# Side-chain substitutions in a minibinder for African swine fever virus polymerase X

The target is DNA polymerase X, a small repair polymerase from African swine fever virus.

Target sequence: MLTLIQGKKIVNHLRSRLAFEYNGQLIKILSKNIVAVGSLRREEKMLNDVDLLIIVPEKKLLKHVLPNIRIKGLSFSVKVCGERKCVLFIEWEKKTYQLDLFTALAEEKPYAIFHFTGPVSYLIRIRAALKKKNYKLNQYGLFKNQTLVPLKITTEKELIKELGFTYRIPKKRL

The starting binder is a helical miniprotein of 78 residues: DEDAEFERAVRRAQARFSGNPELARRFARVMRYFYAWFFDFEEAEDIIEDYASWSDAQLEREFDRFERVFAELARALQ

Predicted structure:
């Protein structure tokens, strides 16, 4: 458990210190490709963990980013790790905190941000409304009859509006 | 088989509520509803893991909210 202030400090520290090993090289993950999500993005006063979404530029890199993640100057252990989710325990100011890392491809970014920001109660309202129209929304895209529906959108705000919903800032989502 | 893996994930998470069997049953019902109607296996598994780390008080408030949401959705389908 950590405060919103502590969570923001951790994220600010991480934005310049995430990298991964690929073909014997250490590749820095740029701050613009790190998006804080979850309860931190919703600005909840108390957080159970810190959640970050990492935007991965190429599909072939998915198998390398999280399994080979490095954090400059910070001790951590891995609880569980796959291509799309990695749960770390980081040591911060003599305490252990949970850090969840998720990945998304550039084309998935608005869908992933929407999904990982939550809260779950808000997601099910939106998904129920779309399901009534025979659409399926998940963290990867919008689907009809199991086929991806291409939307001309680039941001979470554009996605929400294109789906026919009023945009609400993360802290007001319920 | 994702359905079997889902049920194993629910049962593993329920062990964390060993002193509160009613909350454990409520947890399982809500997670099954999520998986049946709203979330793919990968998403549902992530949600199970997240909620299993919450305090009992946090979960009770959250499940109270879901009861209202589920009732609203059921009425909208009428």
């Amino acid at each position: 458990m950590l405060t919103l202030i502590q969570g923001k400090k951790i994220v600010n520290h991480l934005r310049s210190r995430l990298a991964f090993e690929y073909n014997g090289q250490l590749i820095k993950i740029l701050s613009k490709n790190i998006v804080a999500v979850g309860s931190l993005r919703r600005e909840e006063k108390m957080l159970n963990d810190v959640d970050l979404l990492i935007i991965v530029p190429e599909k072939k890199l998915l198998k390398h980013v999280l399994p080979n993640i490095r954090i400059k100057g910070l001790s951590f252990s891995v609880k569980v790790c796959g291509e799309r989710k990695c749960v770390l325990f980081i040591e911060w100011e003599k305490k252990t905190y949970q850090l969840d890392l998720f990945t998304a491809l550039a084309e998935e970014k608005p869908y992933a941000i929407f999904h990982f920001t939550g809260p779950v109660s808000y997601l099910i309202r939106i998904r129920a409304a779309l399901k009534k129209k025979n659409y399926k929304l998940n963290q990867y895209g919008l689907f009809k009859n199991q086929t991806l529906v291409p939307l001309k959108i680039t941001t979470e705000k554009e996605l929400i509006k294109e789906l026919g919903f009023t945009y609400r800032i993360p802290k007001k989502r319920l | 088989d994702e359905d079997a893996e889902f049920e194993r994930a629910v049962r593993r998470a329920q062990a964390r509520f060993s002193g509160n069997p009613e909350l454990a049953r409520r947890f399982a019902r809500v997670m099954r509803y999520f998986y049946a109607w709203f979330f793919d296996f990968e998403e549902a598994e992530d949600i199970i893991e997240d909620y299993a780390s919450w305090s009992d008080a946090q979960l009770e408030r959250e499940f109270d909210r879901f009861e209202r949401v589920f009732a609203e959705l059921a009425r909208a389908l009428q």

The site on the target has a helical face where V120, L123, I124 and A128 offer nonpolar surface among the basic residues R125, R127, K131 and K132. Strands and loops add polar groups, including K85, K136, N138 and Q139. All structures and binding outcomes here are predictions, with no measurements behind them.

The binder initially covers the nonpolar face with helices 2 and 4 and the loop residue F39, while its D40 and the acidic helix 3 meet the polar groups. Each variant is compared with the template, meaning the best design so far.

## 1. W54F

W54F leaves computed binding essentially unchanged. The tryptophan, in a binder loop, only grazes target N48, and the smaller phenylalanine does the same. A few packing contacts disappear elsewhere without evident cost, so the larger ring seems to offer little here. The starting design remains the template.

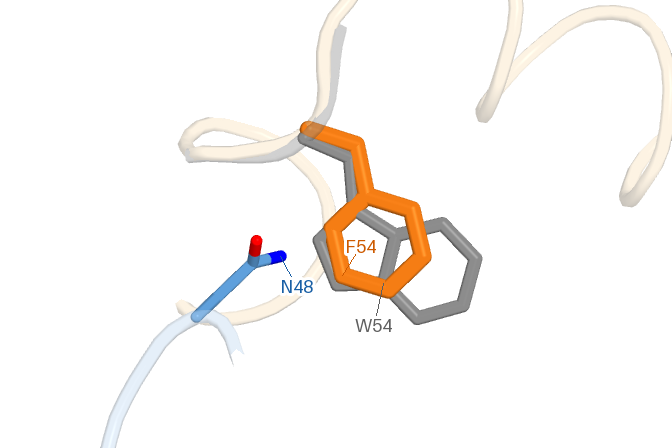
W54F near target N48, with the old side chain in gray, the new one in orange and target residues in blue. Each close-up shows one of several predicted models, with close polar atoms joined by dashes; the description keeps to bonds found in a majority of the models.

## 2. D50E/F66L

The pair D50E/F66L is computed to be favorable. In binder helix 4, F66 lies against target V120, S121 and I124, whereas leucine keeps only S121. In helix 3, the longer E50 stays near target D49 and also approaches target D100, both like charges. Binder Q58 gains a hydrogen bond to target N48.

Less packing and more potential repulsion do not readily explain a gain, and neither substitution can be credited alone. Both enter the template.

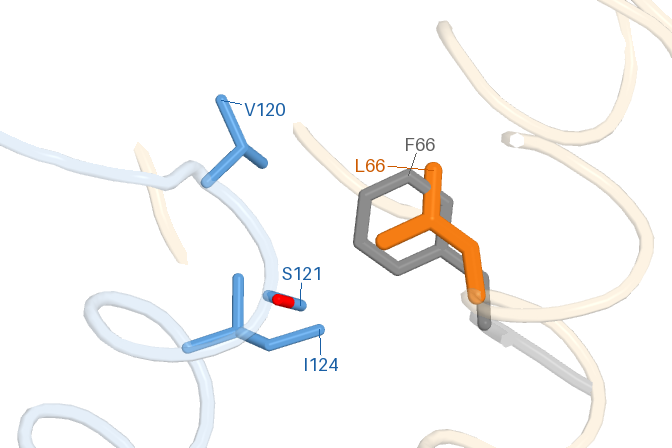
F66L beside target V120, S121 and I124.

## 3. F34I/F38T

The predicted effect of F34I/F38T is neutral. Both helix 2 positions lose contact with target I124 when their rings go. Binder I34 still meets target V120, and T38 rests against target R127 and A128 while retaining the backbone hydrogen bond to R127. New packing by binder L66 and L77 may offset the losses. The pair is not carried forward.

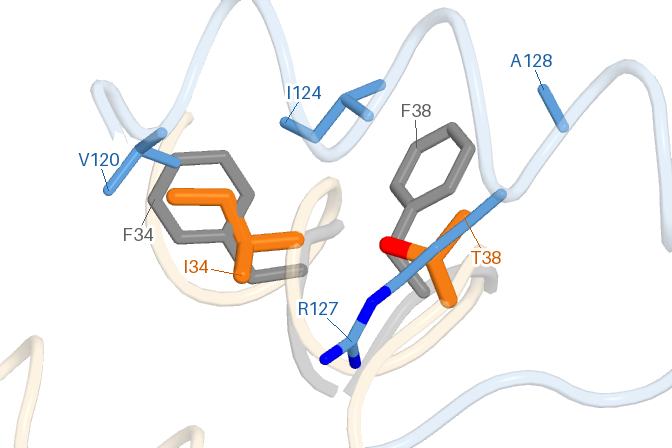
F34I/F38T with target V120, I124, R127 and A128.

## 4. L73V

L73V is level with the template by the score and is not adopted. Leucine in binder helix 4 contacts target A128, and valine reaches both A128 and I124. Binder L77 gains packing while F70 loses it, suggesting that this helix can redistribute its contacts around a smaller hydrophobic residue.

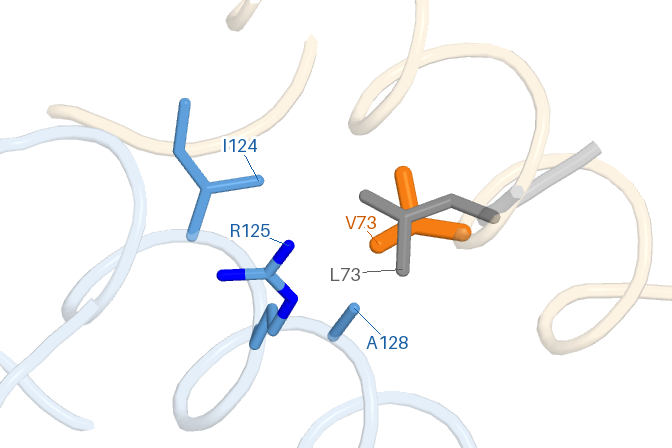
L73V alongside target I124, R125 and A128.

## 5. E43S

Computed binding goes down sharply with E43S. From binder helix 3, glutamate forms a salt bridge with target R127, accepts a hydrogen bond from the Q139 backbone and lies against H115 and N138. Serine manages only a hydrogen bond to Q139, and binder D40 also loses its links to target K136 and N138. A short, neutral side chain apparently cannot hold this polar network together, so E43 stays.

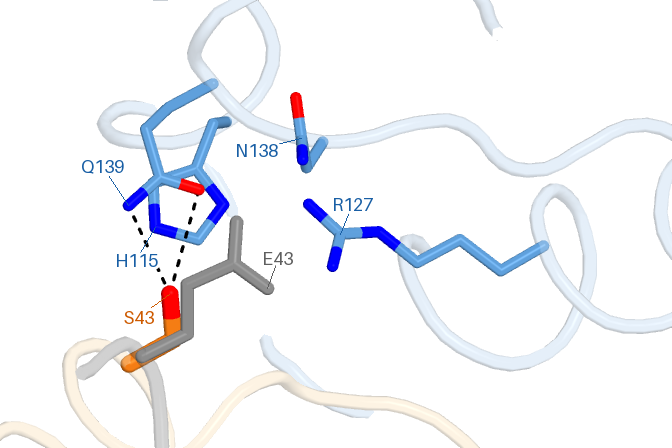
E43S among target H115, R127, N138 and Q139.

## 6. R65W

R65W is expected to reduce affinity greatly. The arginine in binder helix 4 only brushes target S121 and L174. Tryptophan gains a hydrogen bond to S121, but binder D46 loses its packing against target K85, and binder E49 its salt bridge to that lysine. The rigid ring may shift the binder's seating, although these changes hardly account for so large a drop. The template keeps arginine.

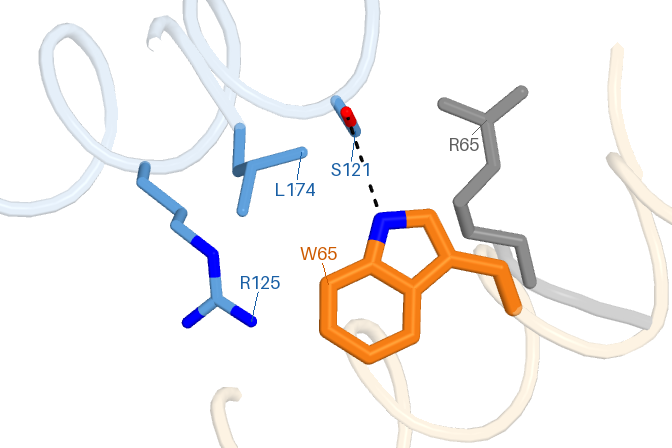
R65W with target S121, R125 and L174.

## 7. L66N

L66N is computed to be unfavorable and is set aside. Leucine in binder helix 4 sits against target S121, while asparagine makes only glancing contact with V120, S121 and I124. The side chains are similar in size, which points to polarity: an amide is costly to remove from water unless it finds hydrogen-bond partners.

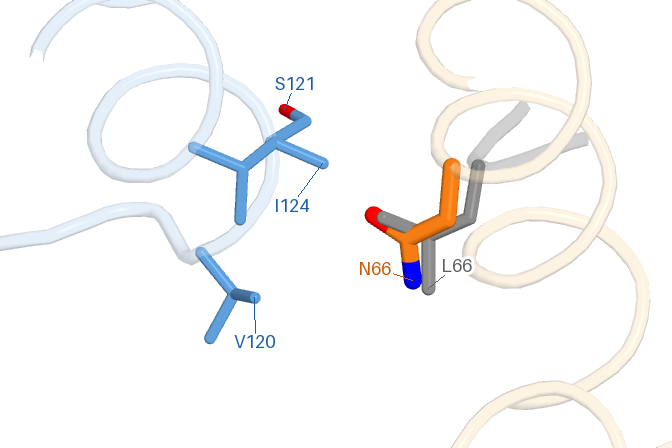
L66N facing target V120, S121 and I124.

## 8. F70T

For F70T, the predicted effect is negative. Phenylalanine extends from binder helix 4 to target I124, but threonine has no stable contact with the target. Binder F39 also slips away from target H115. Lost hydrophobic reach is a likely cause, perhaps compounded by threonine's modest helix propensity. F70 is retained.

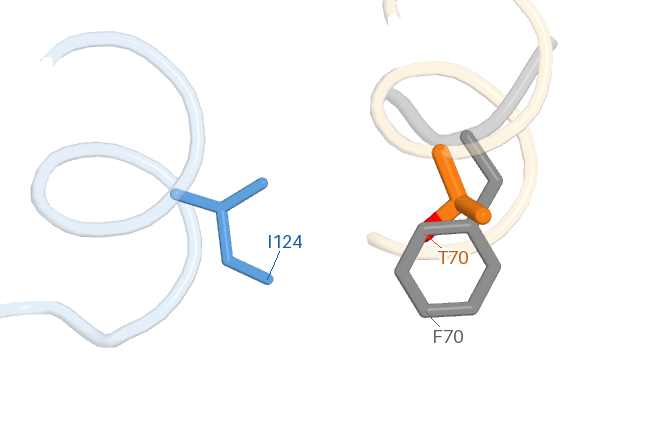
F70T and target I124.

## 9. E43H

E43H is far inferior by the score, and the template is unchanged. The variant cannot be placed reliably on the target, so histidine's contacts are unknown. Being bulky and mostly neutral, it is unlikely to replace glutamate's salt bridge to target R127. Together with E43S, this suggests that hydrogen-bonding ability alone is insufficient at this helix 3 position.

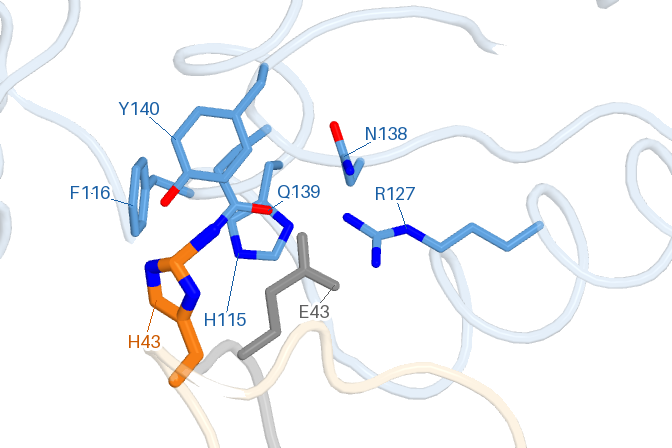
E43H with target H115, F116, R127, N138, Q139 and Y140.

## 10. R11A/W37A

Computed binding holds steady with R11A/W37A. Binder position 11, in helix 1, has no persistent target contact as either residue. In helix 2, A37 preserves the backbone hydrogen bond that W37 makes to target K131, which is reasonable for an interaction that needs no indole ring. Neither substitution is kept.

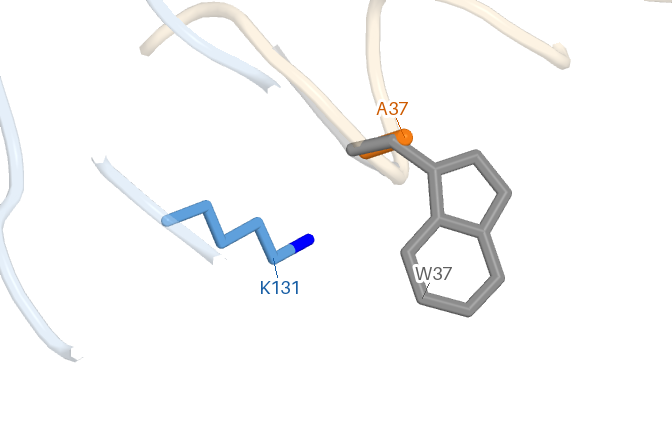
W37A next to target K131.

## 11. L77E

L77E is expected to enhance affinity and joins the template. Near the end of binder helix 4, leucine and glutamate alike only skim target K132, so direct contacts do not explain the gain. An acid may suit this peripheral position through better solvation or longer-range attraction to the target's lysines, but no salt bridge appears.

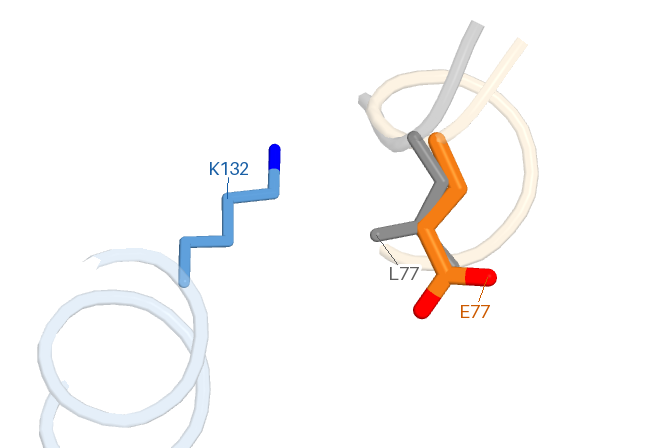
L77E near target K132.

## 12. D46E

With D46E, computed binding goes down. Aspartate in binder helix 3 both rests against target K85 and forms a salt bridge with it. Glutamate contacts target K85 and F102 but lacks the bridge. The extra methylene probably carries the carboxylate out of position, showing that conserving a charge need not conserve its interaction. D46 stays.

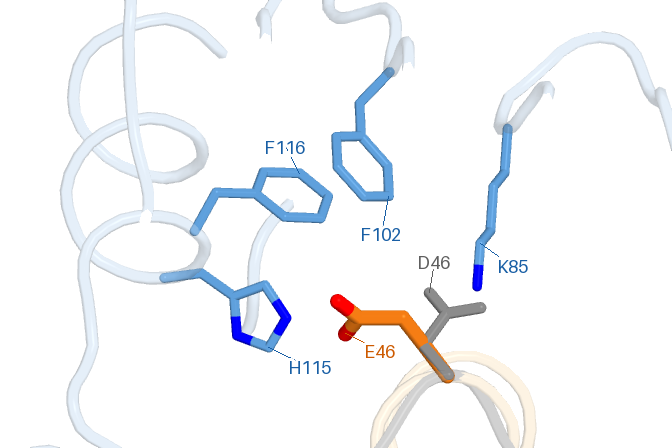
D46E with target K85, F102, H115 and F116.

## 13. V69A

V69A is inferior to the template by the score. Valine in binder helix 4 fits against target I124 and R125, both of which alanine scarcely reaches. Although alanine favors helices, it presumably leaves this space underfilled, and new packing by binder Y51 and L73 does not make up the difference. Valine is retained.

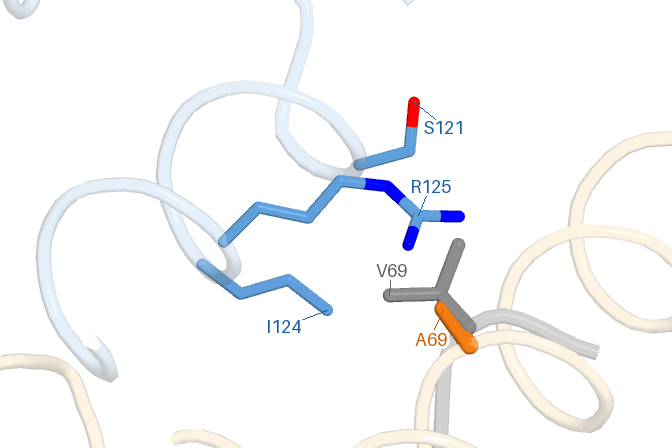
V69A opposite target S121, I124 and R125.

## 14. W37L

The predicted effect of W37L is negative, so it is dropped. The backbone hydrogen bond from binder helix 2 to target K131 survives, but in the adjoining loop F39 loses target H115, and D40 loses target K136 and N138. Since alanine is tolerated here in R11A/W37A, the missing ring is an unlikely explanation. Leucine's own shape may disturb the loop.

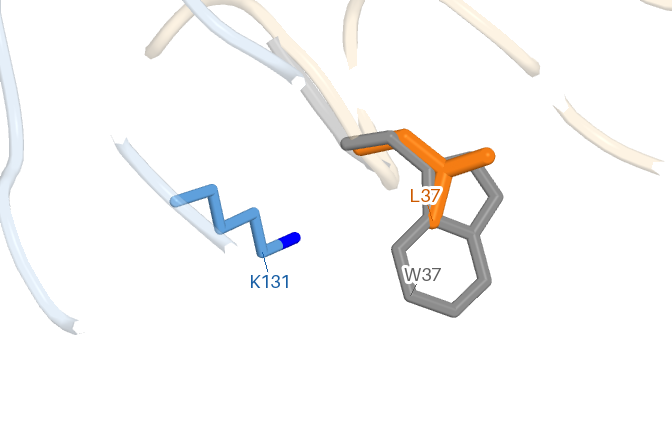
W37L beside target K131.

## 15. F70L/A76E

F70L/A76E, both in binder helix 4, is computed to be neutral. Leucine preserves the contact with target I124 that threonine loses in F70T. Glutamate turns alanine's faint contact with target K132 into a salt bridge. The substitutions could each be harmless or could cancel, so leucine's adequacy remains tentative. The template takes neither.

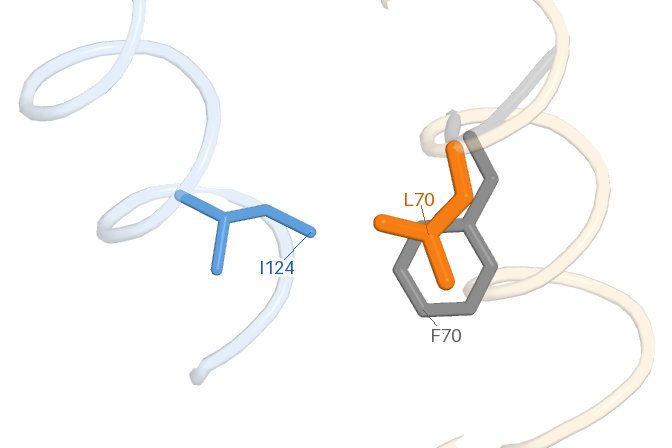
F70L and target I124.

## 16. I47Y

I47Y is expected to leave affinity about where it is. Tyrosine in binder helix 3 maintains isoleucine's contact with target V120 and adds H115. Meanwhile, binder F34 loses its packing with target I124, and binder E43 with target N138. There seems to be room for a ring, but no net benefit, and I47 remains.

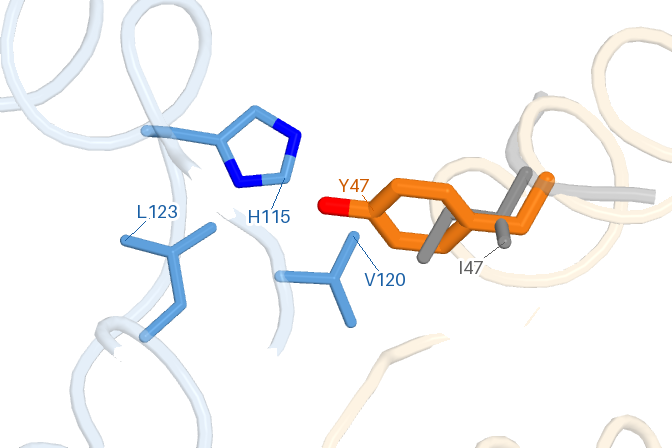
I47Y among target H115, V120 and L123.

## 17. D40G

D40G is computed to be unfavorable. From the loop between binder helices 2 and 3, aspartate makes a salt bridge to target K136 and a hydrogen bond to target N138. Glycine supplies neither and may also loosen the loop, either of which could explain the decline. The template keeps D40.

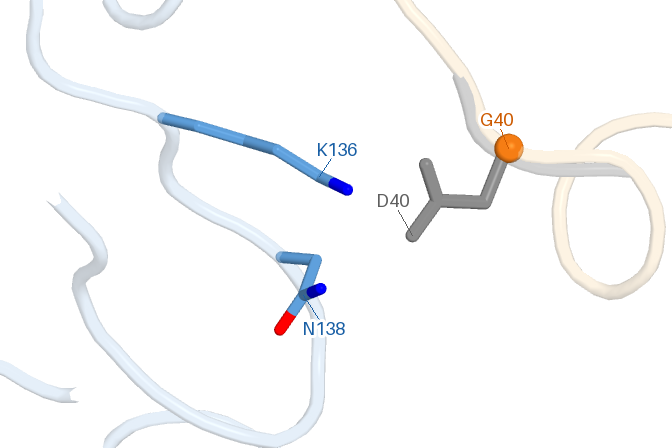
D40G with target K136 and N138.

## 18. F34I

Computed binding goes up slightly with F34I, which enters the template. Phenylalanine in binder helix 2 touches target V120 and I124, while isoleucine touches only I124. Other contacts are lost too, leaving the small gain unexplained. The neutral F34I/F38T variant is at least consistent with this position not needing an aromatic ring.

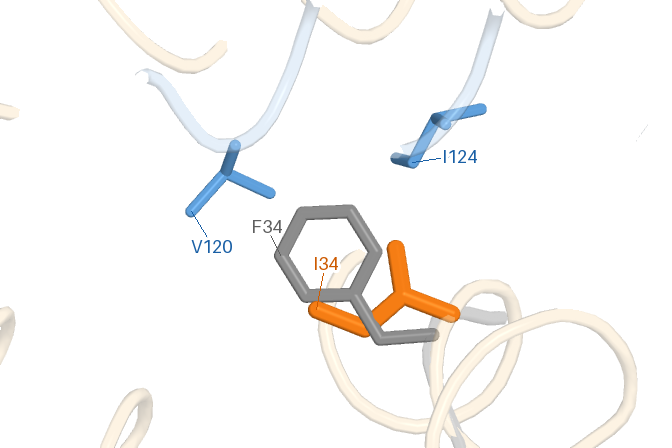
F34I against target V120 and I124.

## What this target wants from a binder

The best design carries F34I/D50E/F66L/L77E and is far superior to the start by the score, with a confidently predicted interface.

Final sequence: DEDAEFERAVRRAQARFSGNPELARRFARVMRYIYAWFFDFEEAEDIIEEYASWSDAQLEREFDRLERVFAELARAEQ

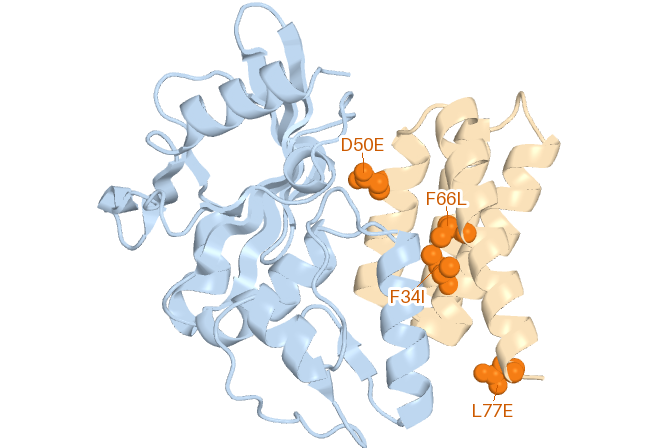
The final complex, with the target in pale blue, the binder in pale orange and side chains that differ from the start as orange spheres.

The predictions favor precisely placed acids on the binder. Foremost is E43, which pairs with target R127 and bonds to the Q139 backbone. Binder D40 supports it by engaging target K136 and N138, and binder position 46 prefers aspartate to glutamate opposite target K85. At the rim, binder position 77 does better with glutamate than leucine.

Across target V120, I124 and A128, the predictions favor hydrophobic cover. Binder F38 and F39 make broad contacts, although F39 is never varied and F38 can become threonine alongside F34I. Isoleucine suits binder position 34, leucine 66, valine 69 and phenylalanine, or possibly leucine, 70. Positions 47 and 73 tolerate some change in size.

The modelled outcomes argue against removing the acids at binder positions 40 and 43, placing small polar residues at 66 or 70, shrinking 69, or introducing tryptophan at 65 or leucine at 37. Extra contacts alone are a poor guide, so each substitution is best judged by whether the polar network and hydrophobic cover survive around it.